# A nanobody against a DUF2384 domain

Much of this site is built from alanine, glycine and leucine, with polar and charged residues around the edge. The chemical problem is to cover a nonpolar surface that offers few large side chains to grip, without stranding polar groups away from water.

The target is a DUF2384 domain-containing protein from a Solirubrobacterales bacterium: MTLTEVGQSETTFAGRLAAAALGSGVGLVDLERLLPVSERTLRRWLDGETNPRPRDRERALEVIVVLEELARVFKPEGAAIWLFAPNPAFDFAKPADLLTEGRYLEVIGAIEAMGEGVFV

The starting binder is a 122-residue nanobody: QVQLVESGGGLVQAGASLRLSCAASGSGLNSILGAYGWYRQAPGKQRELVAAIIGGVGYTNYADSVKGRFTISRDRAKNMVYLQMNSLKPEDTAVYYCNFKFIRDGSLRESWGQGTQVTVSS

In silico complex, binder last:
Amino acid sequence: MTLTEVGQSETTFAGRLAAAALGSGVGLVDLERLLPVSERTLRRWLDGETNPRPRDRERALEVIVVLEELARVFKPEGAAIWLFAPNPAFDFAKPADLLTEGRYLEVIGAIEAMGEGVFV
Amino acid sequence: QVQLVESGGGLVQAGASLRLSCAASGSGLNSILGAYGWYRQAPGKQRELVAAIIGGVGYTNYADSVKGRFTISRDRAKNMVYLQMNSLKPEDTAVYYCNFKFIRDGSLRESWGQGTQVTVSS
């Protein structure tokens, strides 16, 4: 791990989270529903005031990847609707609920299928 | 509502440099979920992101085709954003647009400048 990787890691997390949210049209309210942290904590992460604890960082990175994938498939107004609506592909569970259960690979797989033109 | 005005475009030879400027005004410029971007559109092509500077921390992102040659920067006190373009190539020829995005009341808000032409001759 180089010094630049350590410095970029802190700035990269806050910037990457903001970029993923902007790219997918997901606001602070939506992020609060996806992550087990308060709006105050999210604001502190986004301002670079605090670093997330390792577990929170891991969850946030999973959410970041999902939001980045959604931005490739949806216009911003569609990503939040998709995340928070019951989905037949998940036996009518919400994709957001799968994320809170740690099942992010299933969510990613569904998004990638949509990007390939497969019906979902 | 945000207004954006670009300047600094022109005709240059391959290998030259140009600096684009974008003056921003309006409400929402200090949003915690906000970003400036430079986009470009060449004739017959889709508009593409060139560079972005994101959030209060100023995280930057670049298209692969410009990485190492272009640098985005901002002056937060003056609400200016810049694109320094070095080692210009004919394929950089396009209209360049300044963009600002932010999220307010659960909605993405987006503003575009009028565009400035950059032409790079061989």

All structures and binding changes here are computational predictions, not observations. Numbering runs sequentially along each chain, without an antibody scheme. Mutations are always in the binder, and each candidate is compared with its parent, the best design so far.

## CDR1 and CDR2 on the target's helices

Leu33→Ser/Ala35→Gly/Ile54→Arg/Tyr59→Trp is predicted to be a severely impaired binder, with no reliable pose. In the parent, CDR1's Leu33 lies against target Ala18, Ala21, Gly27, Leu28 and Leu46, while CDR2's Ile54 covers target Ala18 and Ala19. Polar side chains plausibly suit neither place, though no single mutation can be blamed.

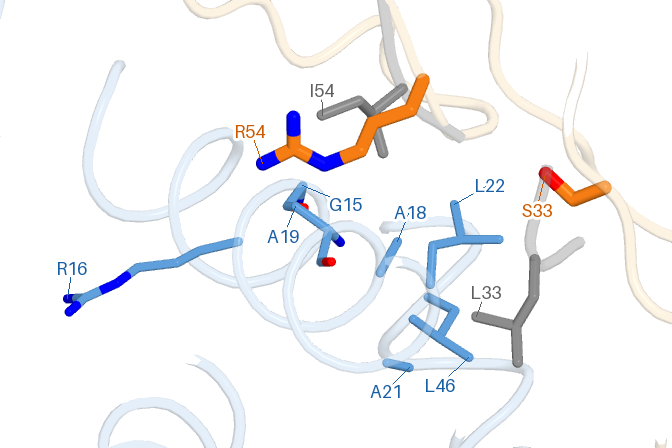
Leu33→Ser and Ile54→Arg overlaid on the parent's pose near target Ala18, Ala19 and Leu46, with old side chains gray, new ones orange and target residues blue. Throughout, dashed lines are the polar contacts of just the one model drawn; the description keeps to bonds found in a majority of the models.

Gly34→Tyr/Val57→Asn/Phe102→Glu/Ile103→Ala weakens modelled binding. Asn57 keeps target Asp47 but loses valine's contacts with Thr11 and Ala14. In CDR3, Ala103 holds only target Leu22, where isoleucine also reached Gly25, Val26 and Gly27. The pose shifts too, obscuring the individual effects.

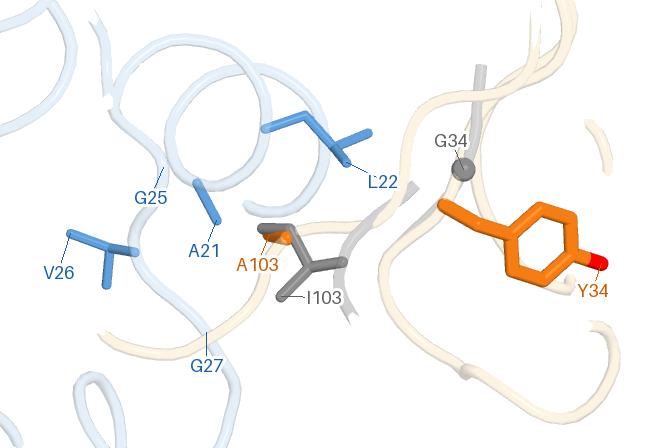
Ile103→Ala and Gly34→Tyr beside target Leu22 and Gly25 to Gly27.

Ile32→Leu/Leu33→Trp/Val57→Leu/Ile103→Val performs far worse than the parent in the prediction, and no dependable pose emerges. Every replacement is hydrophobic, which suggests that shape matters too. Tryptophan may be too bulky for the space Leu33 fills.

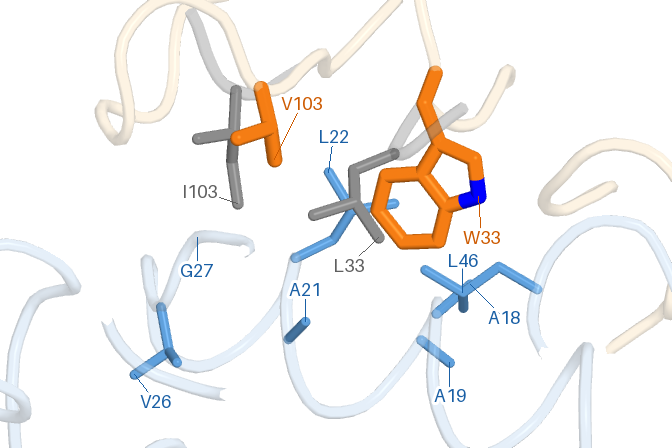
Leu33→Trp and Ile103→Val overlaid on the parent's pose near target Ala18, Leu22 and Leu46.

Val57→Glu appears to compromise predicted binding. Glutamate hydrogen-bonds to target Thr12 and makes a backbone bond with Leu46, but gives up valine's packing against target Thr11, Ala14 and Asp47. The new bonds probably fail to repay that loss, and a negative charge near Asp47 may add to the cost.

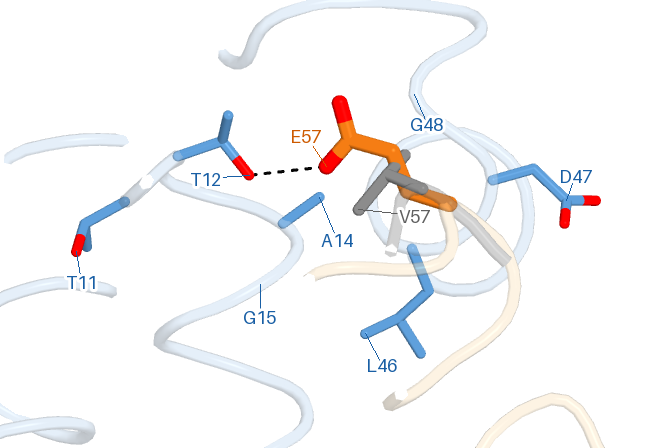
Val57→Glu among target Thr12, Ala14, Leu46 and Asp47.

Leu33→Val leaves a much weaker binder in the model, without a credible pose. This mutation stands alone, so position 33 is clearly sensitive. Valine is presumably too short to span the gap between target Ala21, Gly27 and Leu46.

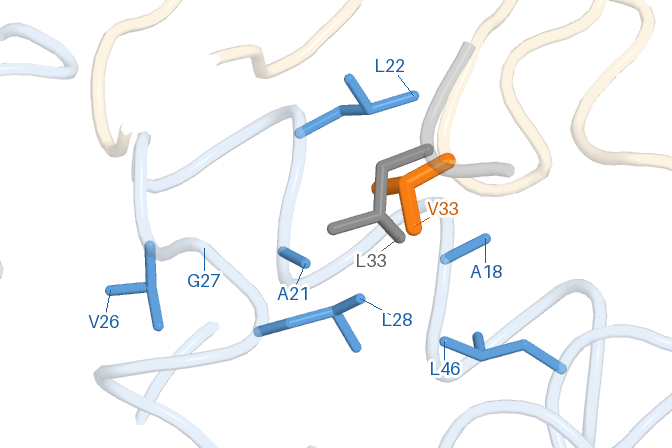
Leu33→Val near target Ala21, Gly27, Leu28 and Leu46.

The computed fit of Ile54→Val/Tyr59→Leu/Lys101→Leu/Gly106→Leu is far worse than the parent's, and its placement is uncertain. The parent's Lys101 and Gly106 only graze the target, whereas Ile54 covers target Ala18 and Ala19, and Tyr59 rests on Thr12 and Gly15. Trimming those CDR2 side chains is one possible cause.

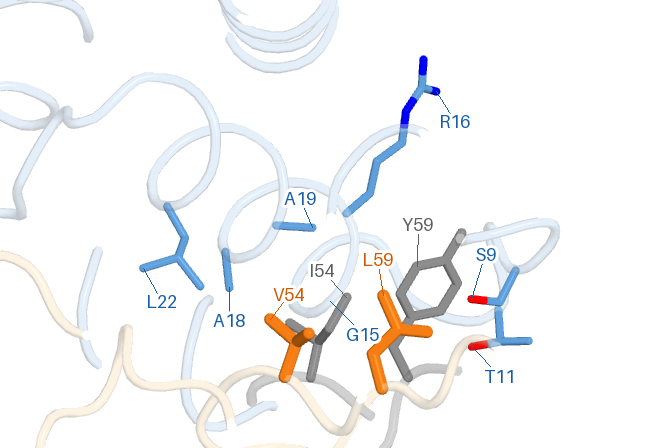
Tyr59→Leu and Ile54→Val near target Thr11, Gly15, Ala18 and Ala19.

## Around target Thr12 and Leu22

For Tyr59→Gln, the predicted verdict is an improved binder. Glutamine keeps the contact with target Gly15, adds Thr11, and hydrogen-bonds to the backbone of Thr12, a residue tyrosine only leaned against. A flexible amide seems to suit this exposed backbone better than a ring does. This candidate becomes the parent.

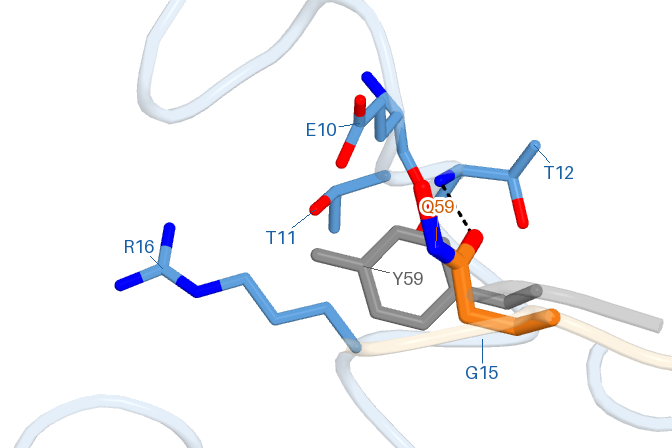
Tyr59→Gln beside target Thr11, Thr12 and Gly15.

Ala35→Ile/Gly55→Val/Val57→Trp/Ile103→Leu sharply weakens predicted binding and yields no trustworthy pose. The parent's Ala35 and Gly55 sit at the fringe of target Leu22 and Ala18, respectively, and Val57 meets Ala14. Enlarging all three may crowd the interface, while the effect of Leu103 cannot be separated.

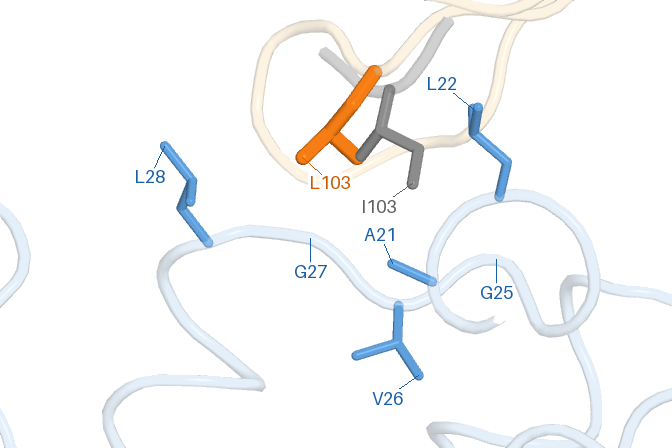
Ile103→Leu overlaid on the parent's pose near target Leu22 and Gly25 to Gly27.

Leu33→Arg/Gly34→Phe/Ile54→Arg/Val57→Ile is expected to perform far worse than the parent, and the model cannot place it with confidence. Long, charged side chains replace both residues that cover target Ala18. Burying those charges on a nonpolar surface is a likely penalty.

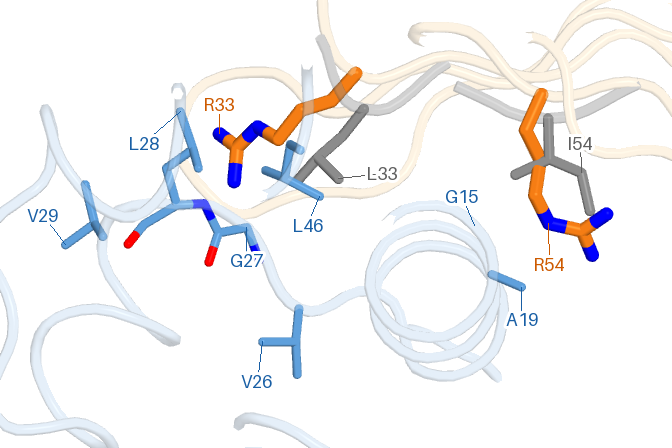
Leu33→Arg and Ile54→Arg overlaid on the parent's pose near target Ala19, Leu28 and Leu46.

Gly34→Tyr/Gly56→Asn/Ile103→Ala/Asp105→Thr appears to boost predicted binding. Asn56 hydrogen-bonds to target Asp47, which glycine did not. Ala103 loosens its position's hold around target Leu22, but binder Leu108 now reaches that residue, and the backbone of binder Gly106 bonds to target Asp30. Thr105 brushes Asp30 too, so removing aspartate may relieve repulsion.

Tyr34 and Ala103 also appeared in an earlier, weaker candidate, so their company evidently matters. All four mutations pass to the new parent.

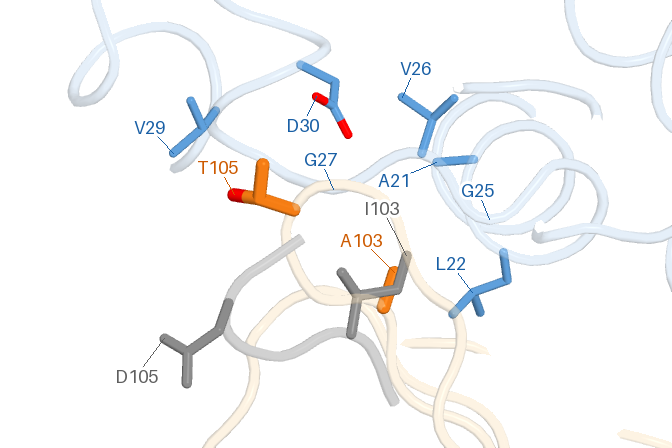
Ile103→Ala and Asp105→Thr near target Leu22, Val29 and Asp30.

Ile32→Val/Leu33→Ile/Ala35→Ser/Phe102→Glu makes a stronger binder in the model. Val32 trades target Arg43 for Leu28, and Ile33 trades Ala18 for Leu22, with both keeping Leu46. Unlike valine, isoleucine preserves leucine's volume at position 33, which may be why it is tolerated.

Ser35 and Glu102 only skim target Leu22, while binder Gly58 and Thr60 gain backbone hydrogen bonds with target Gln8. The credit cannot be divided, and all four mutations are carried forward.

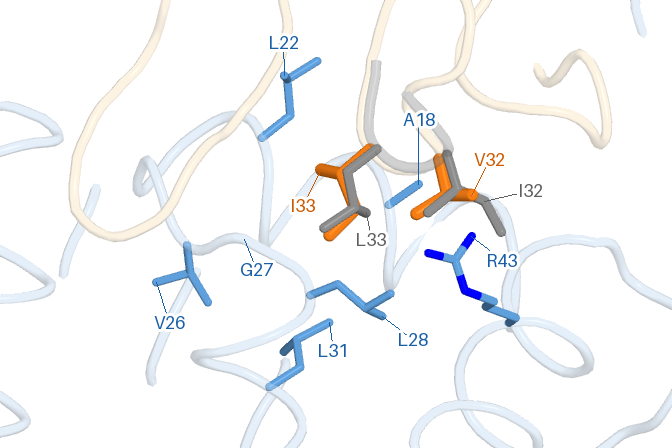
Leu33→Ile and Ile32→Val near target Leu22, Leu28 and Arg43.

## CDR3 and the rim of the site

The computed fit of Leu108→Val is about equal to the parent's. Valine retains both of leucine's partners, target Leu22 and Pro76, so the extra length seems dispensable. The parent keeps Leu108.

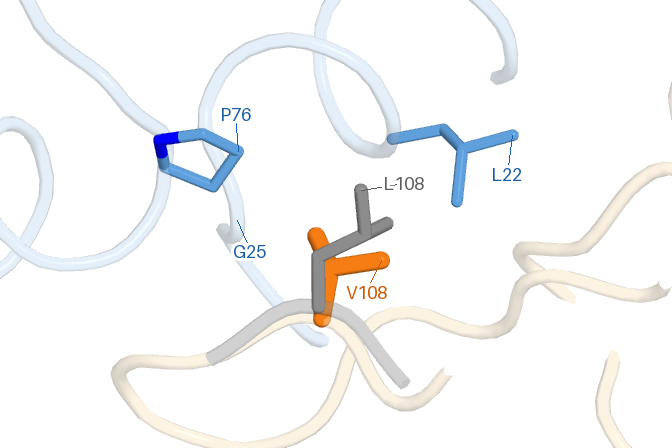
Leu108→Val beside target Leu22 and Pro76.

Ile53→Val is judged an equivalent binder in the prediction and is not adopted. The faint CDR2 contact with target Gly7 disappears, as do the backbone bonds from binder Gly58 and Thr60 to target Gln8. Those bonds may therefore contribute less than their appearance suggests.

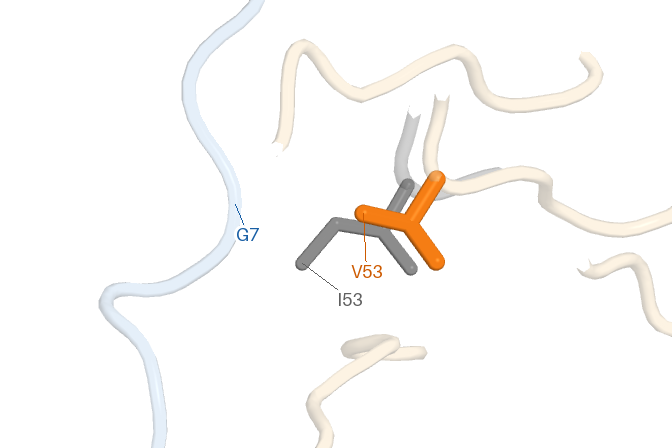
Ile53→Val near target Gly7.

Ala103→Arg greatly weakens modelled binding. Arginine still meets target Leu22 and Gly25, but the backbone of binder Gly106 loses its bond to target Asp30, and Ser107 loses its bond to Gly25. Framework Thr71 also leaves target Val6. A long, charged side chain on this nonpolar patch probably unsettles CDR3.

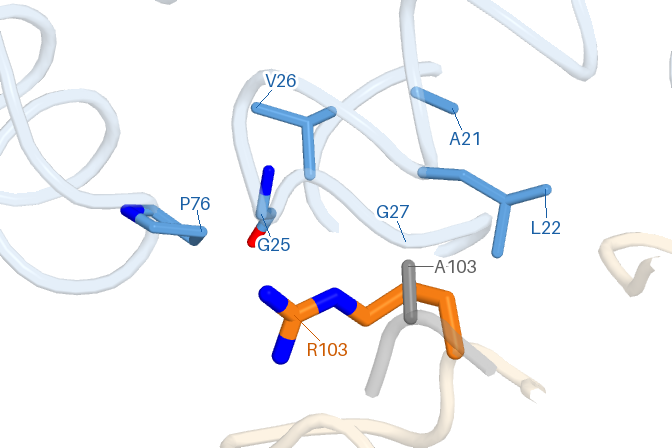
Ala103→Arg near target Leu22, Gly25 and Pro76.

Gly106→Tyr is predicted to perform on par with the parent. Tyrosine hydrogen-bonds to target Arg33 and lies against Ala80 and Phe84, but glycine's backbone bond to Asp30 is lost. The gains and the loss seem to cancel, and Gly106 stays.

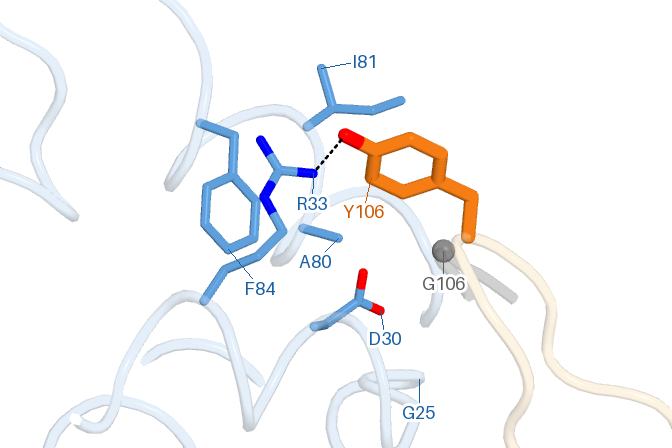
Gly106→Tyr among target Asp30, Arg33, Ala80 and Phe84.

Gly58→Ala appears neutral for predicted binding. The backbone bond to target Gln8 survives, alanine touches target Glu5, and binder Gln59 gains a hydrogen bond to target Thr12. There is room for a methyl group but no evident benefit, so the parent is unchanged.

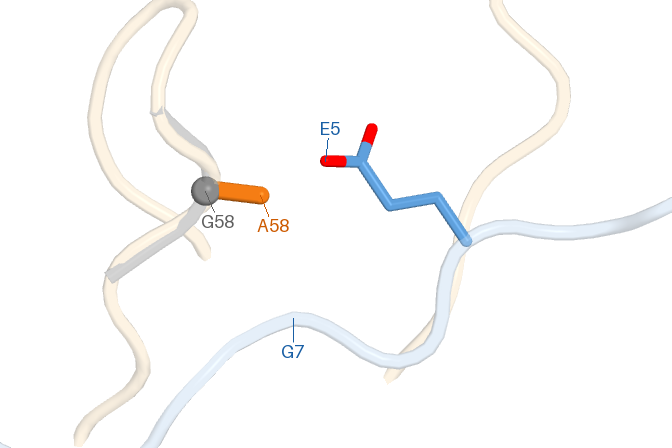
Gly58→Ala near target Glu5 and Gly7.

Val32→Thr/Glu102→Asp/Gly106→Ile/Leu108→Pro leaves a weaker binder in the calculation. Thr32 gains a hydrogen bond to target Arg43 but loses Leu28. Ile106 has no lasting target contact, Pro108 lets go of target Leu22, and binder Ala103 and Ser107 both lose target Gly25. A looser CDR3 is a reasonable explanation, though no mutation is isolated.

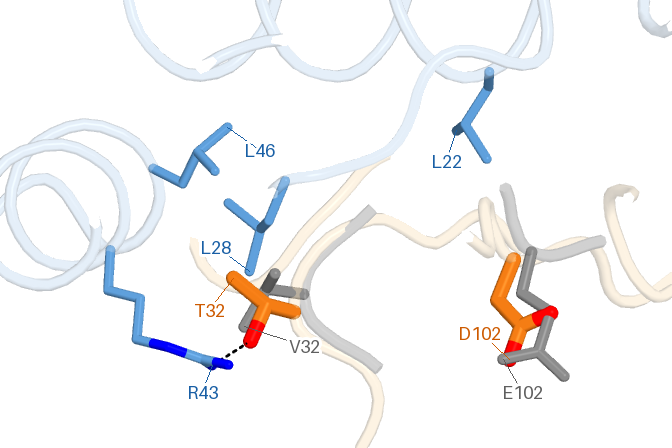
Val32→Thr and Glu102→Asp near target Leu22, Leu28 and Arg43.

The computed fit of the reversion Tyr34→Gly is worse than the parent's. Either residue only grazes target Leu22, so direct contact does not explain the result. Farther away, framework Thr71 loses target Val6, and Arg74 loses its salt bridge and backbone bond with target Glu5. Tyrosine may help indirectly by steadying CDR1 and the binder's orientation.

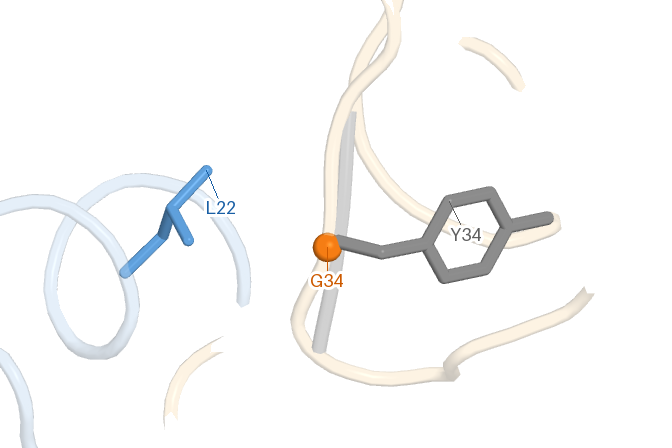
Tyr34→Gly beside target Leu22.

## What this target wants

The best design carries Ile32→Val/Leu33→Ile/Gly34→Tyr/Ala35→Ser/Gly56→Asn/Tyr59→Gln/Phe102→Glu/Ile103→Ala/Asp105→Thr. It is predicted to bind far better than the starting nanobody, with a confidently modelled interface.

Its sequence is: QVQLVESGGGLVQAGASLRLSCAASGSGLNSVIYSYGWYRQAPGKQRELVAAIIGNVGQTNYADSVKGRFTISRDRAKNMVYLQMNSLKPEDTAVYYCNFKEARTGSLRESWGQGTQVTVSS

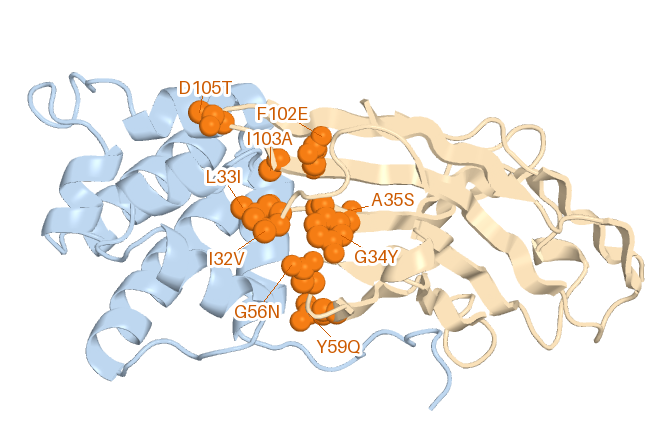
The final complex, with the target pale blue, the binder pale orange and side chains that differ from the start as orange spheres.

The predictions favor a closely fitted aliphatic core. Binder position 33 suits leucine or isoleucine against target Ala21, Gly27 and Leu46, with Val32 beside it on Leu28 and Leu46. Binder Ile54 covers target Ala18 and Ala19, although it is never varied alone, and Val57 covers Ala14. Target Leu22 is well served by alanine at binder position 103 and leucine or valine at 108. Binder Tyr34 is worth keeping despite its scant contact.

At the rim, the predictions favor neutral polar side chains: binder Gln59 for the backbone of target Thr12 and, with less direct evidence, Asn56 for Asp47 and Thr105 beside Asp30. The binder's framework also meets the target at Thr4, Glu5 and Val6, while the mutations tried alone at binder positions 53, 58 and 106 make little difference.

The modelled results argue against shortening binder position 33 to valine, or placing glutamate at 57 or arginine at 103. Combined mutations also caution against bulky or charged residues at 33 and 54, and against giving up nonpolar packing merely to add a hydrogen bond.